The surface covered by this nanobody took in a helix bearing charged side chains and a tyrosine, adjoining strands, and several lysine-containing loops. It belonged to a truncated long-chain-fatty-acid–CoA ligase from Carboxydothermus. All structures and binding outcomes here were computed, and none was measured.

Target sequence: MTPREIEDVFYEYAEVLDVAVVGINEPLATENAVAFVVLKDKAYVEKLLEFCRTKLPPRYIPKKIIPVDFIPKTKTGKVLFGELKEKAI

Starting nanobody: QVKLEESGGGLVQAGGSLRLSCAASERTSDTHPTAWFRQAPGAEREFVAVINWRGGNTYYADSVKGRFTISRDNAKVTVYLQMNNLKREDTAVYFCAVGPTVSSRGSAEFFDYWGQGTQVTVSS

Predicted structure:
């Protein structure tokens, strides 16, 4: 599955306003990733993870789901991964 | 450059309905979220609703939840705001806006392109 295909699964969850799937840990970059999500309500993080478990093969389920207020982007919509990755630490 | 044009505003009795339209000069529904904001005289501009370009997921200000519905028509490059059970407090100029970033708090600062606005007036 591509990162875009994984993100499309996140968008099936009505609480998701925005998402970016990012590989941060080199040993997990090929199978697992971190998902940064903008949620209507941050209390839904664990339910979102359970939803992903029903929809994604185990190797594509994000290692961590990190709720953020927004995902930094350029005016053309490109994700600013440097700024976003700092939030994963 | 994206140009936005709102339409559908007007005078309506309290409890009535209106549908606003936001026509874009190009198909932004595939690349950027679209939002509605409103501004009453003497007030700051406030968030009303947003629809994202992927998944079509929506988010509403608490003051309009259950009464307003944002939707889009991908075939016509148009975003709508259906406003039901209108109240006098809904009287404002309504703006559509487009930008790449959506926040959980509905920040106007993330929207780069704005329409000129359409007046909605709700009478007794």
């Amino acid at each position: 599955m591509t990162p875009r295909e994984i993100e499309d699964v996140f968008y099936e969850y009505a609480e998701v306003l925005d998402v970016a799937v990012v590989g941060i840990n080199e040993p997990l970059a090929t199978e697992n990733a971190v998902a940064f999500v903008v949620l209507k309500d941050k209390a839904y993080v664990e339910k979102l993870l359970e939803f992903c478990r029903t929809k994604l093969p185990p190797r594509y389920i994000p290692k961590k789901i990190i709720p953020v207020d927004f995902i930094p982007k350029t005016k053309t919509g490109k994700v600013l991964f440097g700024e976003l990755k700092e939030k994963a630490i | 450059q994206v140009k936005l044009e709102e339409s559908g505003g007007g005078l309506v009795q309290a409890g009535g309905s209106l549908r606003l339209s936001c026509a874009a000069s190009e198909r932004t529904s595939d690349t950027h979220p679209t939002a509605w904001f409103r501004q009453a005289p003497g007030a700051e501009r406030e968030f009303v609703a947003v629809i994202n370009w992927r998944g079509g997921n929506t988010y509403y200000a608490d003051s309009v939840k259950g009464r307003f519905t944002i939707s889009r028509d991908n075939a016509k490059v148009t975003v709508y705001l259906q406003m039901n059970n209108l109240k006098r407090e809904d009287t404002a100029v309504y703006f559509c806006a487009v930008g790449p970033t959506v926040s959980s708090r509905g920040s106007a600062e993330f929207f780069d392109y704005w329409g000129q606005g359409t007046q909605v007036t709700v009478s007794s």

Numbering runs sequentially along each chain, without an antibody scheme, and mutations always refer to the binder. At the start, CDR2 lay against the helix and its neighbours, CDR1 reached target Lys75 and Thr76, and CDR3 ran along target Asp69 to Lys75.

The first step put threonine in place of Gly55, aspartate in place of Pro100, alanine in place of Thr101 and tryptophan in place of Asp112, and the predicted verdict was strongly destabilizing for binding. In CDR3, Pro100 and Asp112 had rested against target Lys75, and Thr101 against target Phe70. The variant could not be placed reliably, so the cause stayed unclear and the starting sequence remained the working design.

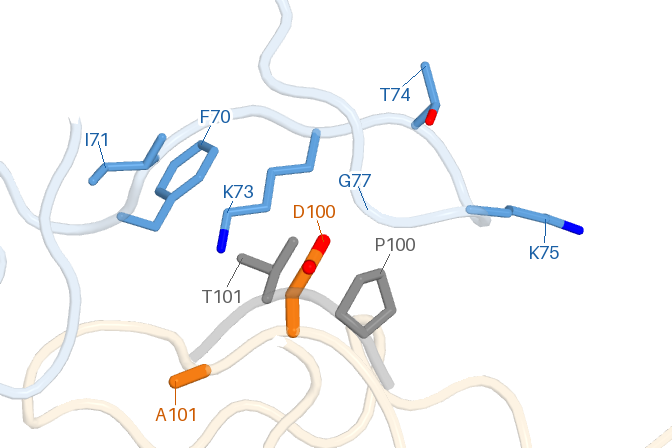
Aspartate in place of Pro100 and alanine in place of Thr101, overlaid on the earlier pose near target Phe70 and Lys75, with old side chains gray, new ones orange and target residues blue. In every panel, a dashed line is a polar contact in that particular model; the discussion ignores those that don't recur across predictions.

With arginine in place of Tyr59, tyrosine in place of Pro100, glutamate in place of Ser103 and asparagine in place of Asp112, predicted binding strength was far lower than for the working design. No dependable complex emerged. Binder Tyr59 had lain against target Leu17 and Lys40, and Ser103 near target Asp69, so the new arginine and glutamate may each have faced a like charge.

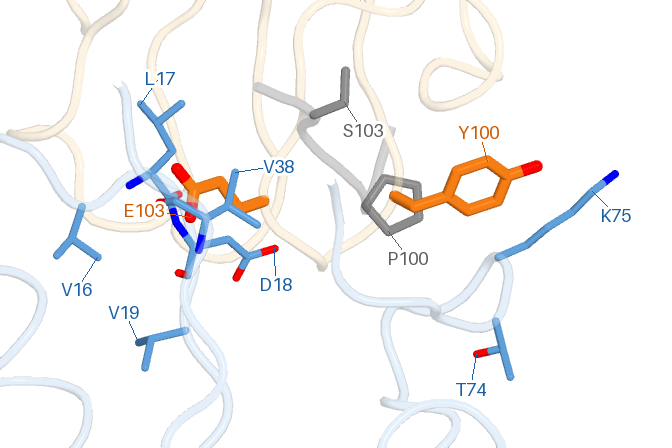
Tyrosine in place of Pro100 and glutamate in place of Ser103, overlaid on the earlier pose near target Leu17, Asp18 and Lys75.

Relative to the working design, phenylalanine in place of Pro33 was predicted to bind better, and it was carried forward. This CDR1 proline had made no consistent contact, whereas the phenylalanine settled against Leu17 and Asp18 on a target strand. The larger ring plausibly buried surface that proline could not reach.

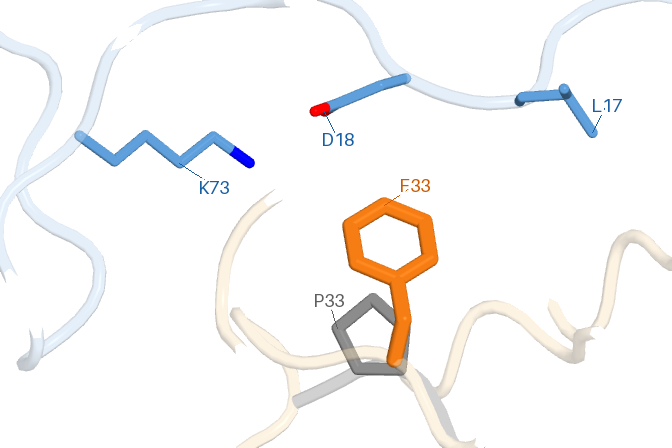
Phenylalanine in place of Pro33, beside target Leu17, Asp18 and Lys73.

The modelled interaction suffered with serine in place of Arg54, which was dropped. The CDR2 arginine had formed salt bridges with target Glu7 and Asp8, leaned on target Arg4 and Tyr11, and hydrogen-bonded to the Arg4 backbone despite their like charges. Serine kept only the tyrosine contact, and a salt bridge from binder Asp30 to target Arg4 also vanished.

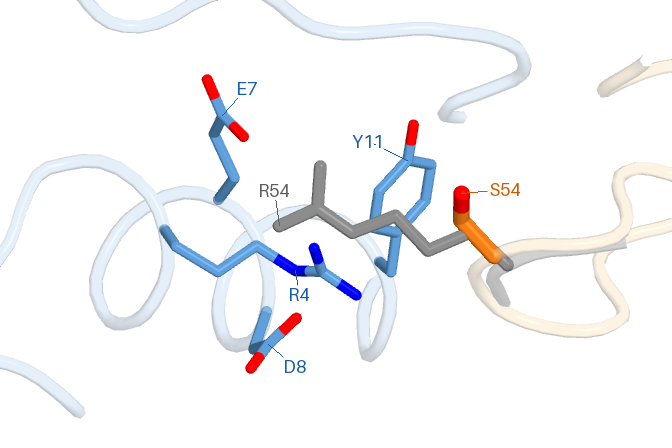
Serine in place of Arg54, facing target Arg4, Glu7, Asp8 and Tyr11.

With tryptophan in place of Arg105, computed affinity stayed about where it was, and the working design stood. This CDR3 arginine had only grazed target Asp69. The indole made fuller contact, but covering a carboxylate with a largely nonpolar ring probably offered little.

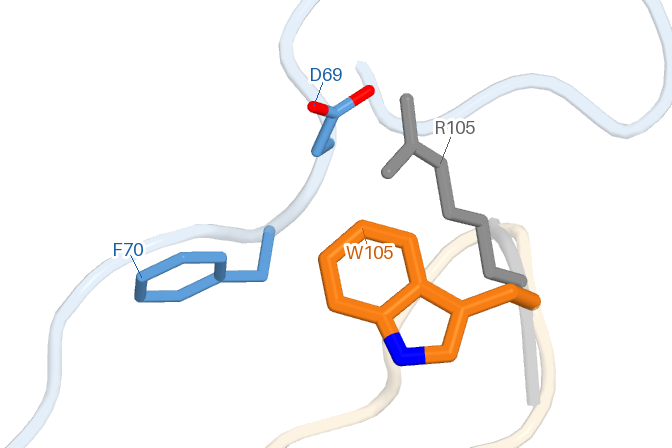
Tryptophan in place of Arg105, near target Asp69 and Phe70.

The next step combined isoleucine in place of Gly55, lysine in place of Ser103, methionine in place of Phe110 and tyrosine in place of Asp112, and the predicted verdict was neutral. The isoleucine met target Tyr11, the lysine formed a salt bridge with target Asp69, the methionine stayed on target Phe70, and binder Tyr112 and Tyr113 lay against target Lys75. However, binder Asn52 lost its hydrogen bond to the target Leu17 backbone, and binder Arg54 lost its bonds to target Glu7 and the Arg4 backbone. Gains and losses apparently cancelled, and the set was not kept.

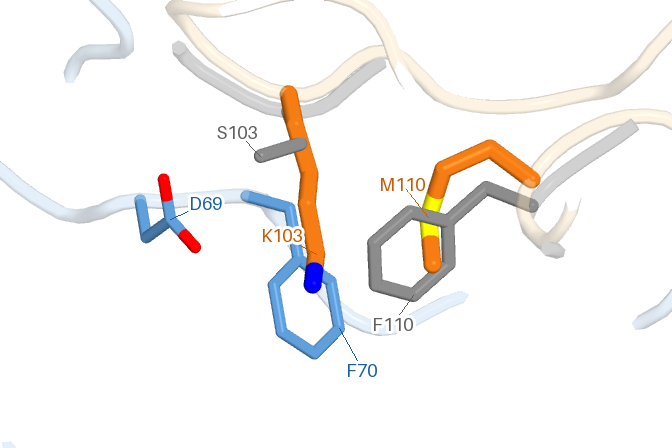
Lysine in place of Ser103 and methionine in place of Phe110, beside target Asp69 and Phe70.

Predicted binding strength was far below that of the working design with aspartate in place of Gly55, asparagine in place of Tyr59, alanine in place of Val102 and tyrosine in place of Ser103. Of the original residues, only Tyr59 had made substantial contact. A bulky ring at 103 may have crowded target Val38 and Phe70, but without a trustworthy structure no single mutation could be blamed.

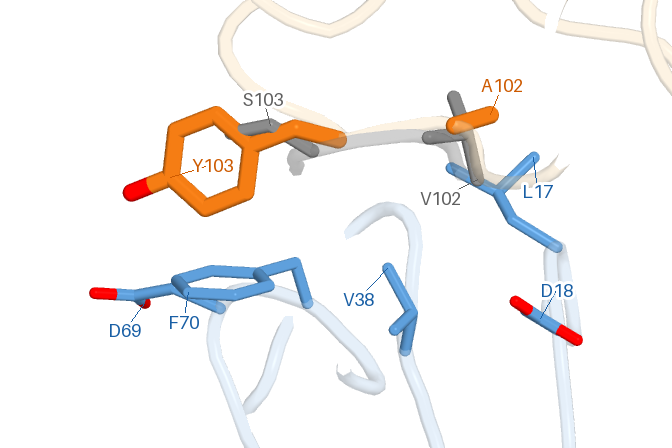
Tyrosine in place of Ser103 and alanine in place of Val102, overlaid on the earlier pose near target Leu17, Val38 and Phe70.

Compared with the working design, tryptophan in place of Arg54 was expected to bind worse. The ring still covered target Arg4 and Tyr11, but the arginine's salt bridges and backbone hydrogen bond were gone, as was the salt bridge from binder Asp30. Bulk seemed a poor substitute for positive charge here.

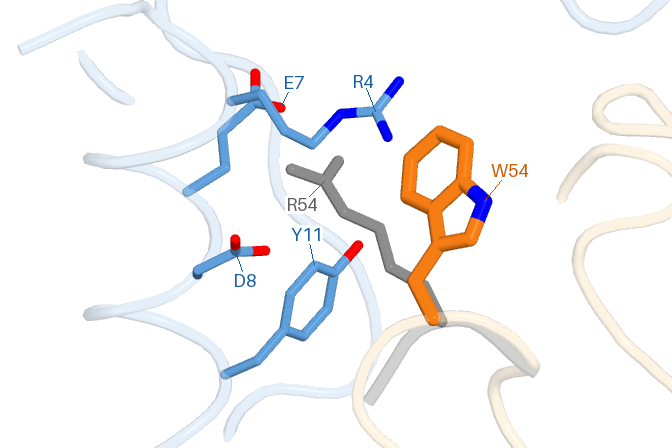
Tryptophan in place of Arg54, facing target Arg4, Glu7, Asp8 and Tyr11.

The computed interaction was essentially unaffected by serine in place of Ala108. Neither residue engaged the target consistently from this part of CDR3, and alanine stayed.

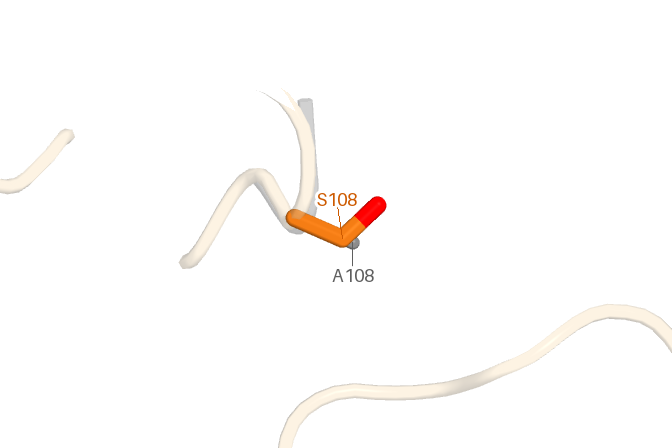
Serine in place of Ala108, with no target residue close enough to draw.

With proline in place of Thr101, predicted affinity fell sharply, so threonine was retained. It had rested on target Phe70, while proline merely brushed target Lys73. Proline lacks both a hydroxyl and a backbone NH and restricts the backbone, so it may also have distorted CDR3.

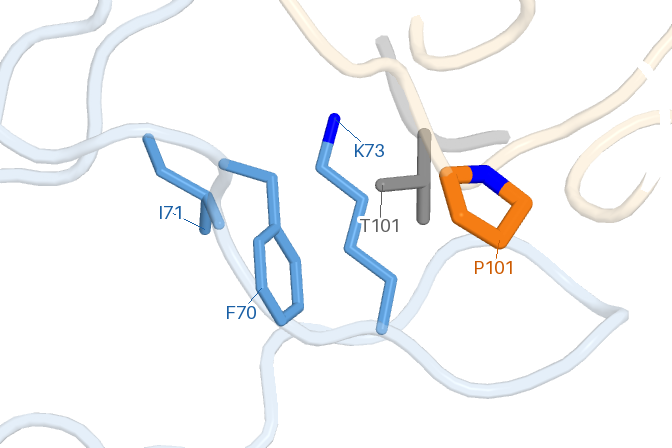
Proline in place of Thr101, near target Phe70, Ile71 and Lys73.

Serine in place of Asp30, glutamine in place of His32, alanine in place of Pro100 and tyrosine in place of Phe110 were together predicted to stabilize binding, and all entered the working design. In CDR1, position 30 traded its salt bridge with target Arg4 for contact with target Thr76, whose backbone gained a hydrogen bond from binder Ser29. The glutamine gave up the histidine's contacts with that loop. In CDR3, alanine kept the backbone hydrogen bond to target Lys73 but lost contact with Lys75, and tyrosine stayed on target Phe70. The rearranged CDR1 may have helped, though no mutation could be credited alone.

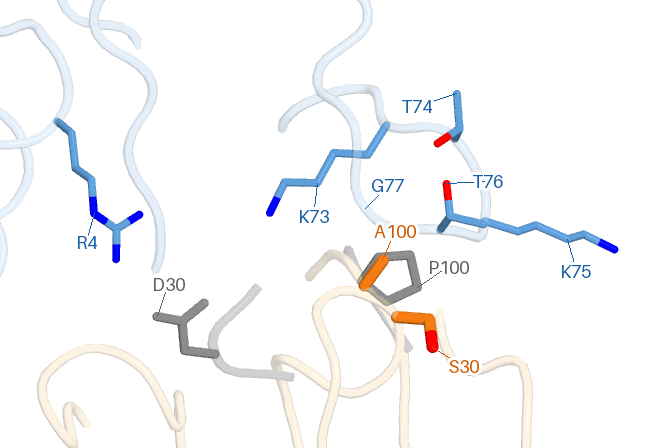
Alanine in place of Pro100 and serine in place of Asp30, with target Arg4, Lys73, Lys75 and Thr76.

Modelled binding strength with glutamine in place of Arg105 seemed level with the working design, which kept arginine. Only a glancing contact with target Asp69 disappeared, again suggesting that this side chain contributed little.

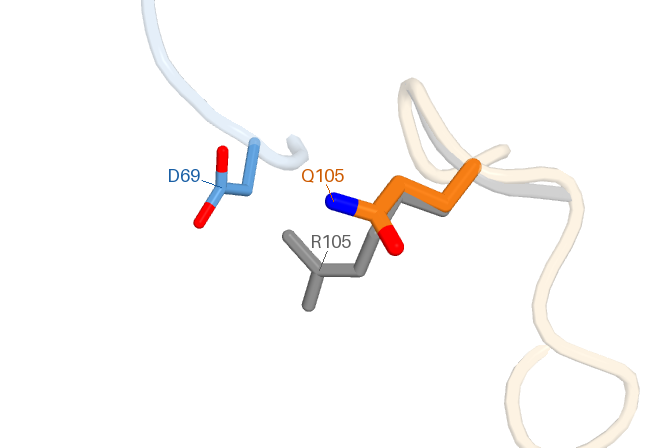
Glutamine in place of Arg105, near target Asp69.

Relative to the working design, a variant with isoleucine in place of Ser30, isoleucine in place of Val102, asparagine in place of Ser103 and valine in place of Tyr110 was predicted to bind worse. The isoleucines changed few contacts, the asparagine met target Asp69, and binder Gln32 gained a hydrogen bond to target Tyr11. But valine fell short of target Phe70, and binder Thr101 lost a hydrogen bond to target Asp18. Those losses probably outweighed the gains.

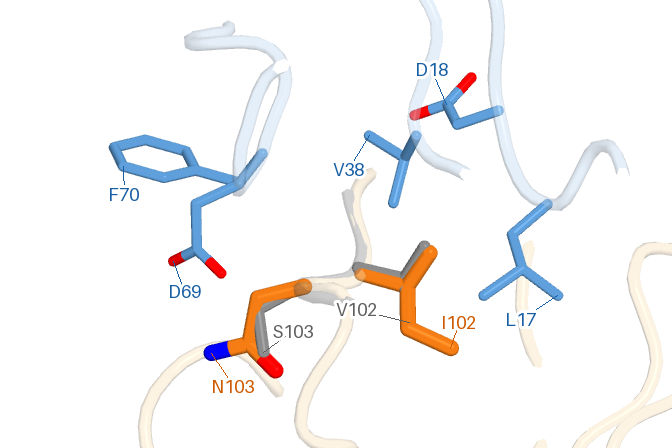
Isoleucine in place of Val102 and asparagine in place of Ser103, among target Leu17, Asp18, Asp69 and Phe70.

The predicted interaction suffered with glycine in place of Arg54, and arginine stayed. The position lost its whole grip on the helix, and a new contact between binder Asp112 and target Lys75 did not compensate. Since binder Asp30 was already gone, this step pointed more directly to the arginine's own bonds.

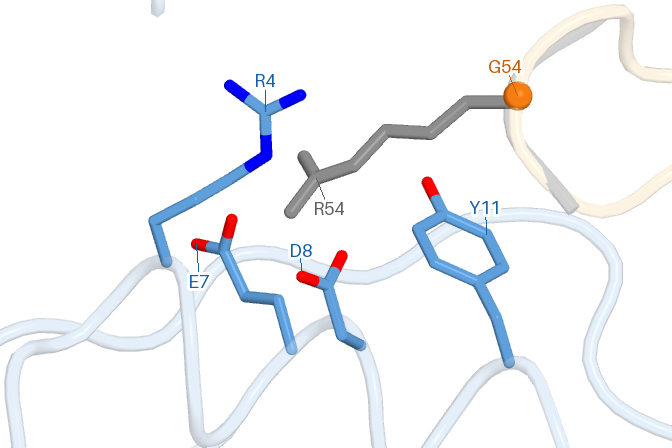
Glycine in place of Arg54, opposite target Arg4, Glu7, Asp8 and Tyr11.

With tryptophan in place of Phe33, phenylalanine in place of Asn52, phenylalanine in place of Ser103 and glutamine in place of Tyr110, computed affinity fell steeply, and the set was discarded. No reliable binding arrangement was found. Phenylalanine could not have reproduced the asparagine's side-chain hydrogen bond to the target Leu17 backbone, and three enlarged residues may have overfilled the space along the strands.

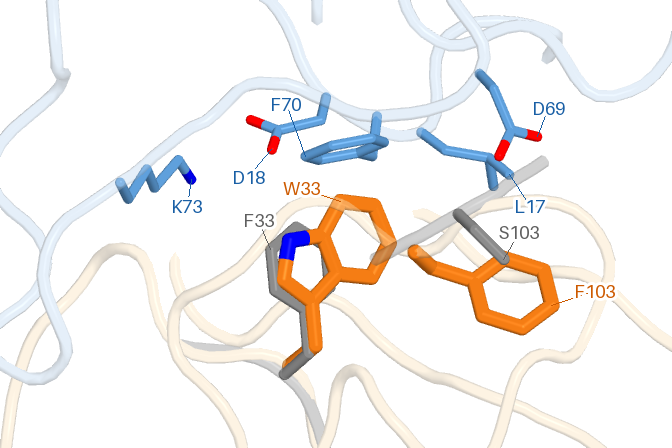
Phenylalanine in place of Ser103 and tryptophan in place of Phe33, overlaid on the earlier pose near target Leu17, Asp18 and Phe70.

For tyrosine in place of Ser104, the predicted verdict was neutral, and serine remained. Ring contact replaced a side-chain hydrogen bond to target Asp69, while the hydrogen bond between the two backbones survived. That bond needs no particular side chain, which could explain the tolerance.

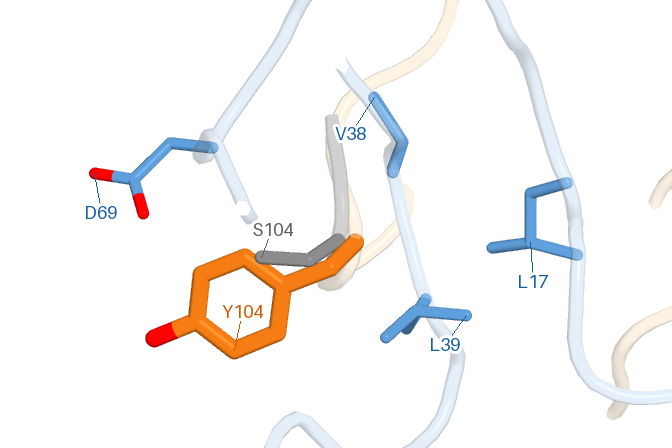
Tyrosine in place of Ser104, near target Val38, Leu39 and Asp69.

Predicted binding strength with alanine in place of Phe33 was far lower than for the working design. The methyl group could not reach target Asp18, and binder Ser30 came off target Thr76, although binder Val102 gained contact with target Leu17. The ring may therefore have both filled space and positioned CDR1.

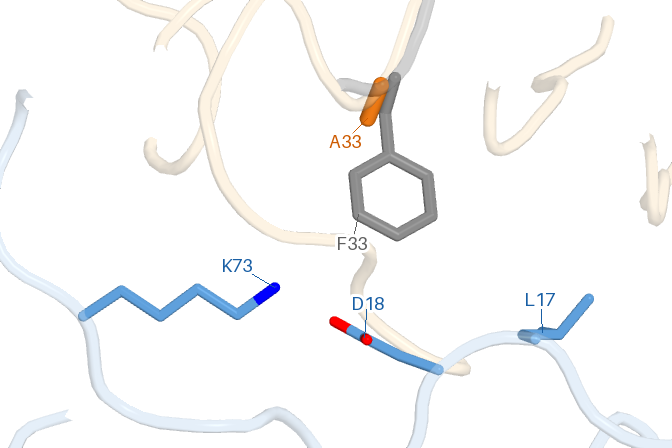
Alanine in place of Phe33, near target Leu17, Asp18 and Lys73.

Against the working design, phenylalanine in place of Tyr110 was expected to bind about equally well, so tyrosine stayed. Either ring lay on target Phe70. This reversal suggested that the hydroxyl had added little to the earlier combined gain.

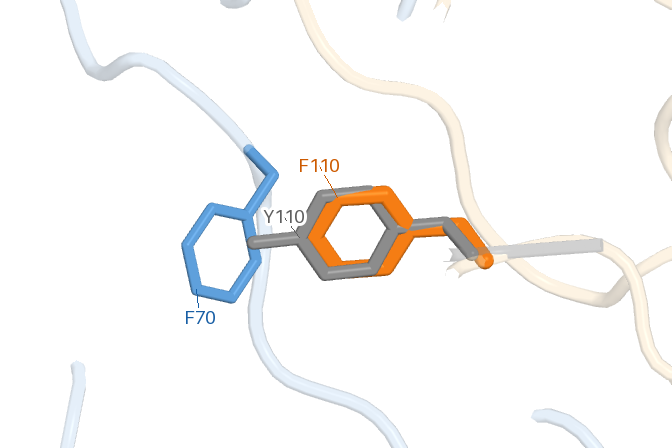
Phenylalanine in place of Tyr110, beside target Phe70.

The modelled interaction benefited from asparagine in place of Tyr59, which was carried forward. Both CDR2 residues touched target Leu17 and Lys40, so the contacts did not explain the gain. The same mutation had appeared in a set that fared very poorly, showing how a group can conceal a useful change.

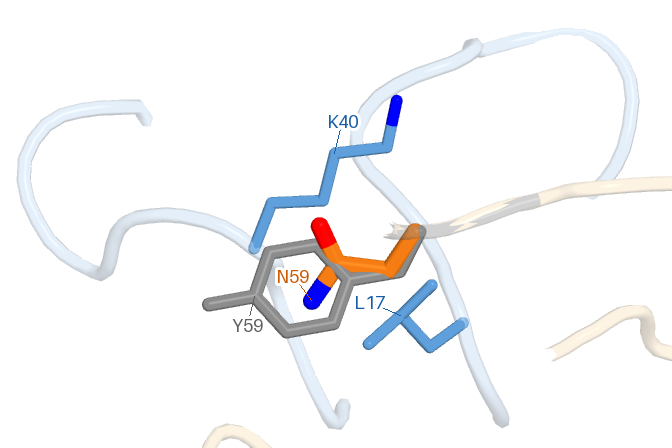
Asparagine in place of Tyr59, beside target Leu17 and Lys40.

That left the best design overall, predicted to bind far better than the start. Its new residues were Ser30, Gln32, Phe33, Asn59, Ala100 and Tyr110.

Final sequence: QVKLEESGGGLVQAGGSLRLSCAASERTSSTQFTAWFRQAPGAEREFVAVINWRGGNTNYADSVKGRFTISRDNAKVTVYLQMNNLKREDTAVYFCAVGATVSSRGSAEYFDYWGQGTQVTVSS

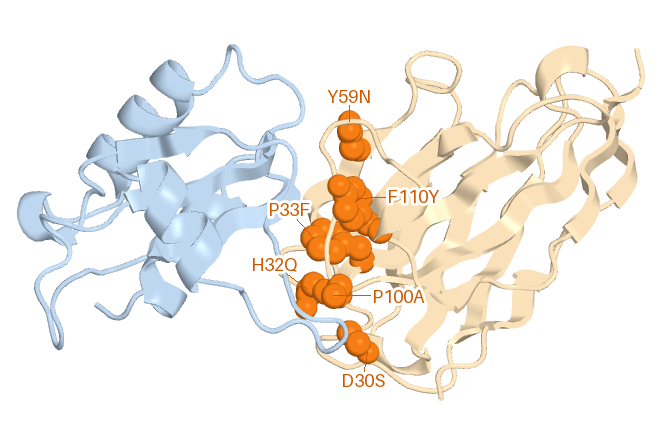
The whole final complex, with the target pale blue, the binder pale orange and side chains that differ from the start as orange spheres.

Taken together, the predictions favored a binder with phenylalanine at 33 over target Asp18, arginine at 54 against target Glu7 and Asp8, and threonine at 101, which ended up hydrogen-bonded to target Asp18 and the Ile71 backbone. They preferred asparagine to tyrosine at 59, accepted phenylalanine or tyrosine at 110 against target Phe70, and favored binder Ser30, Gln32 and Ala100 as a group. Hydrogen bonds to the target backbone from binder Ser29, Asn52, Asn57 and Ser104 completed the interface, though their individual worth was not isolated. The side chains tried at binder 104, 105 and 108 made little difference. The predictions argued against shrinking 33, removing the charge at 54 or putting proline at 101 and, less certainly, against combinations that crowded large rings into 52, 100 or 103.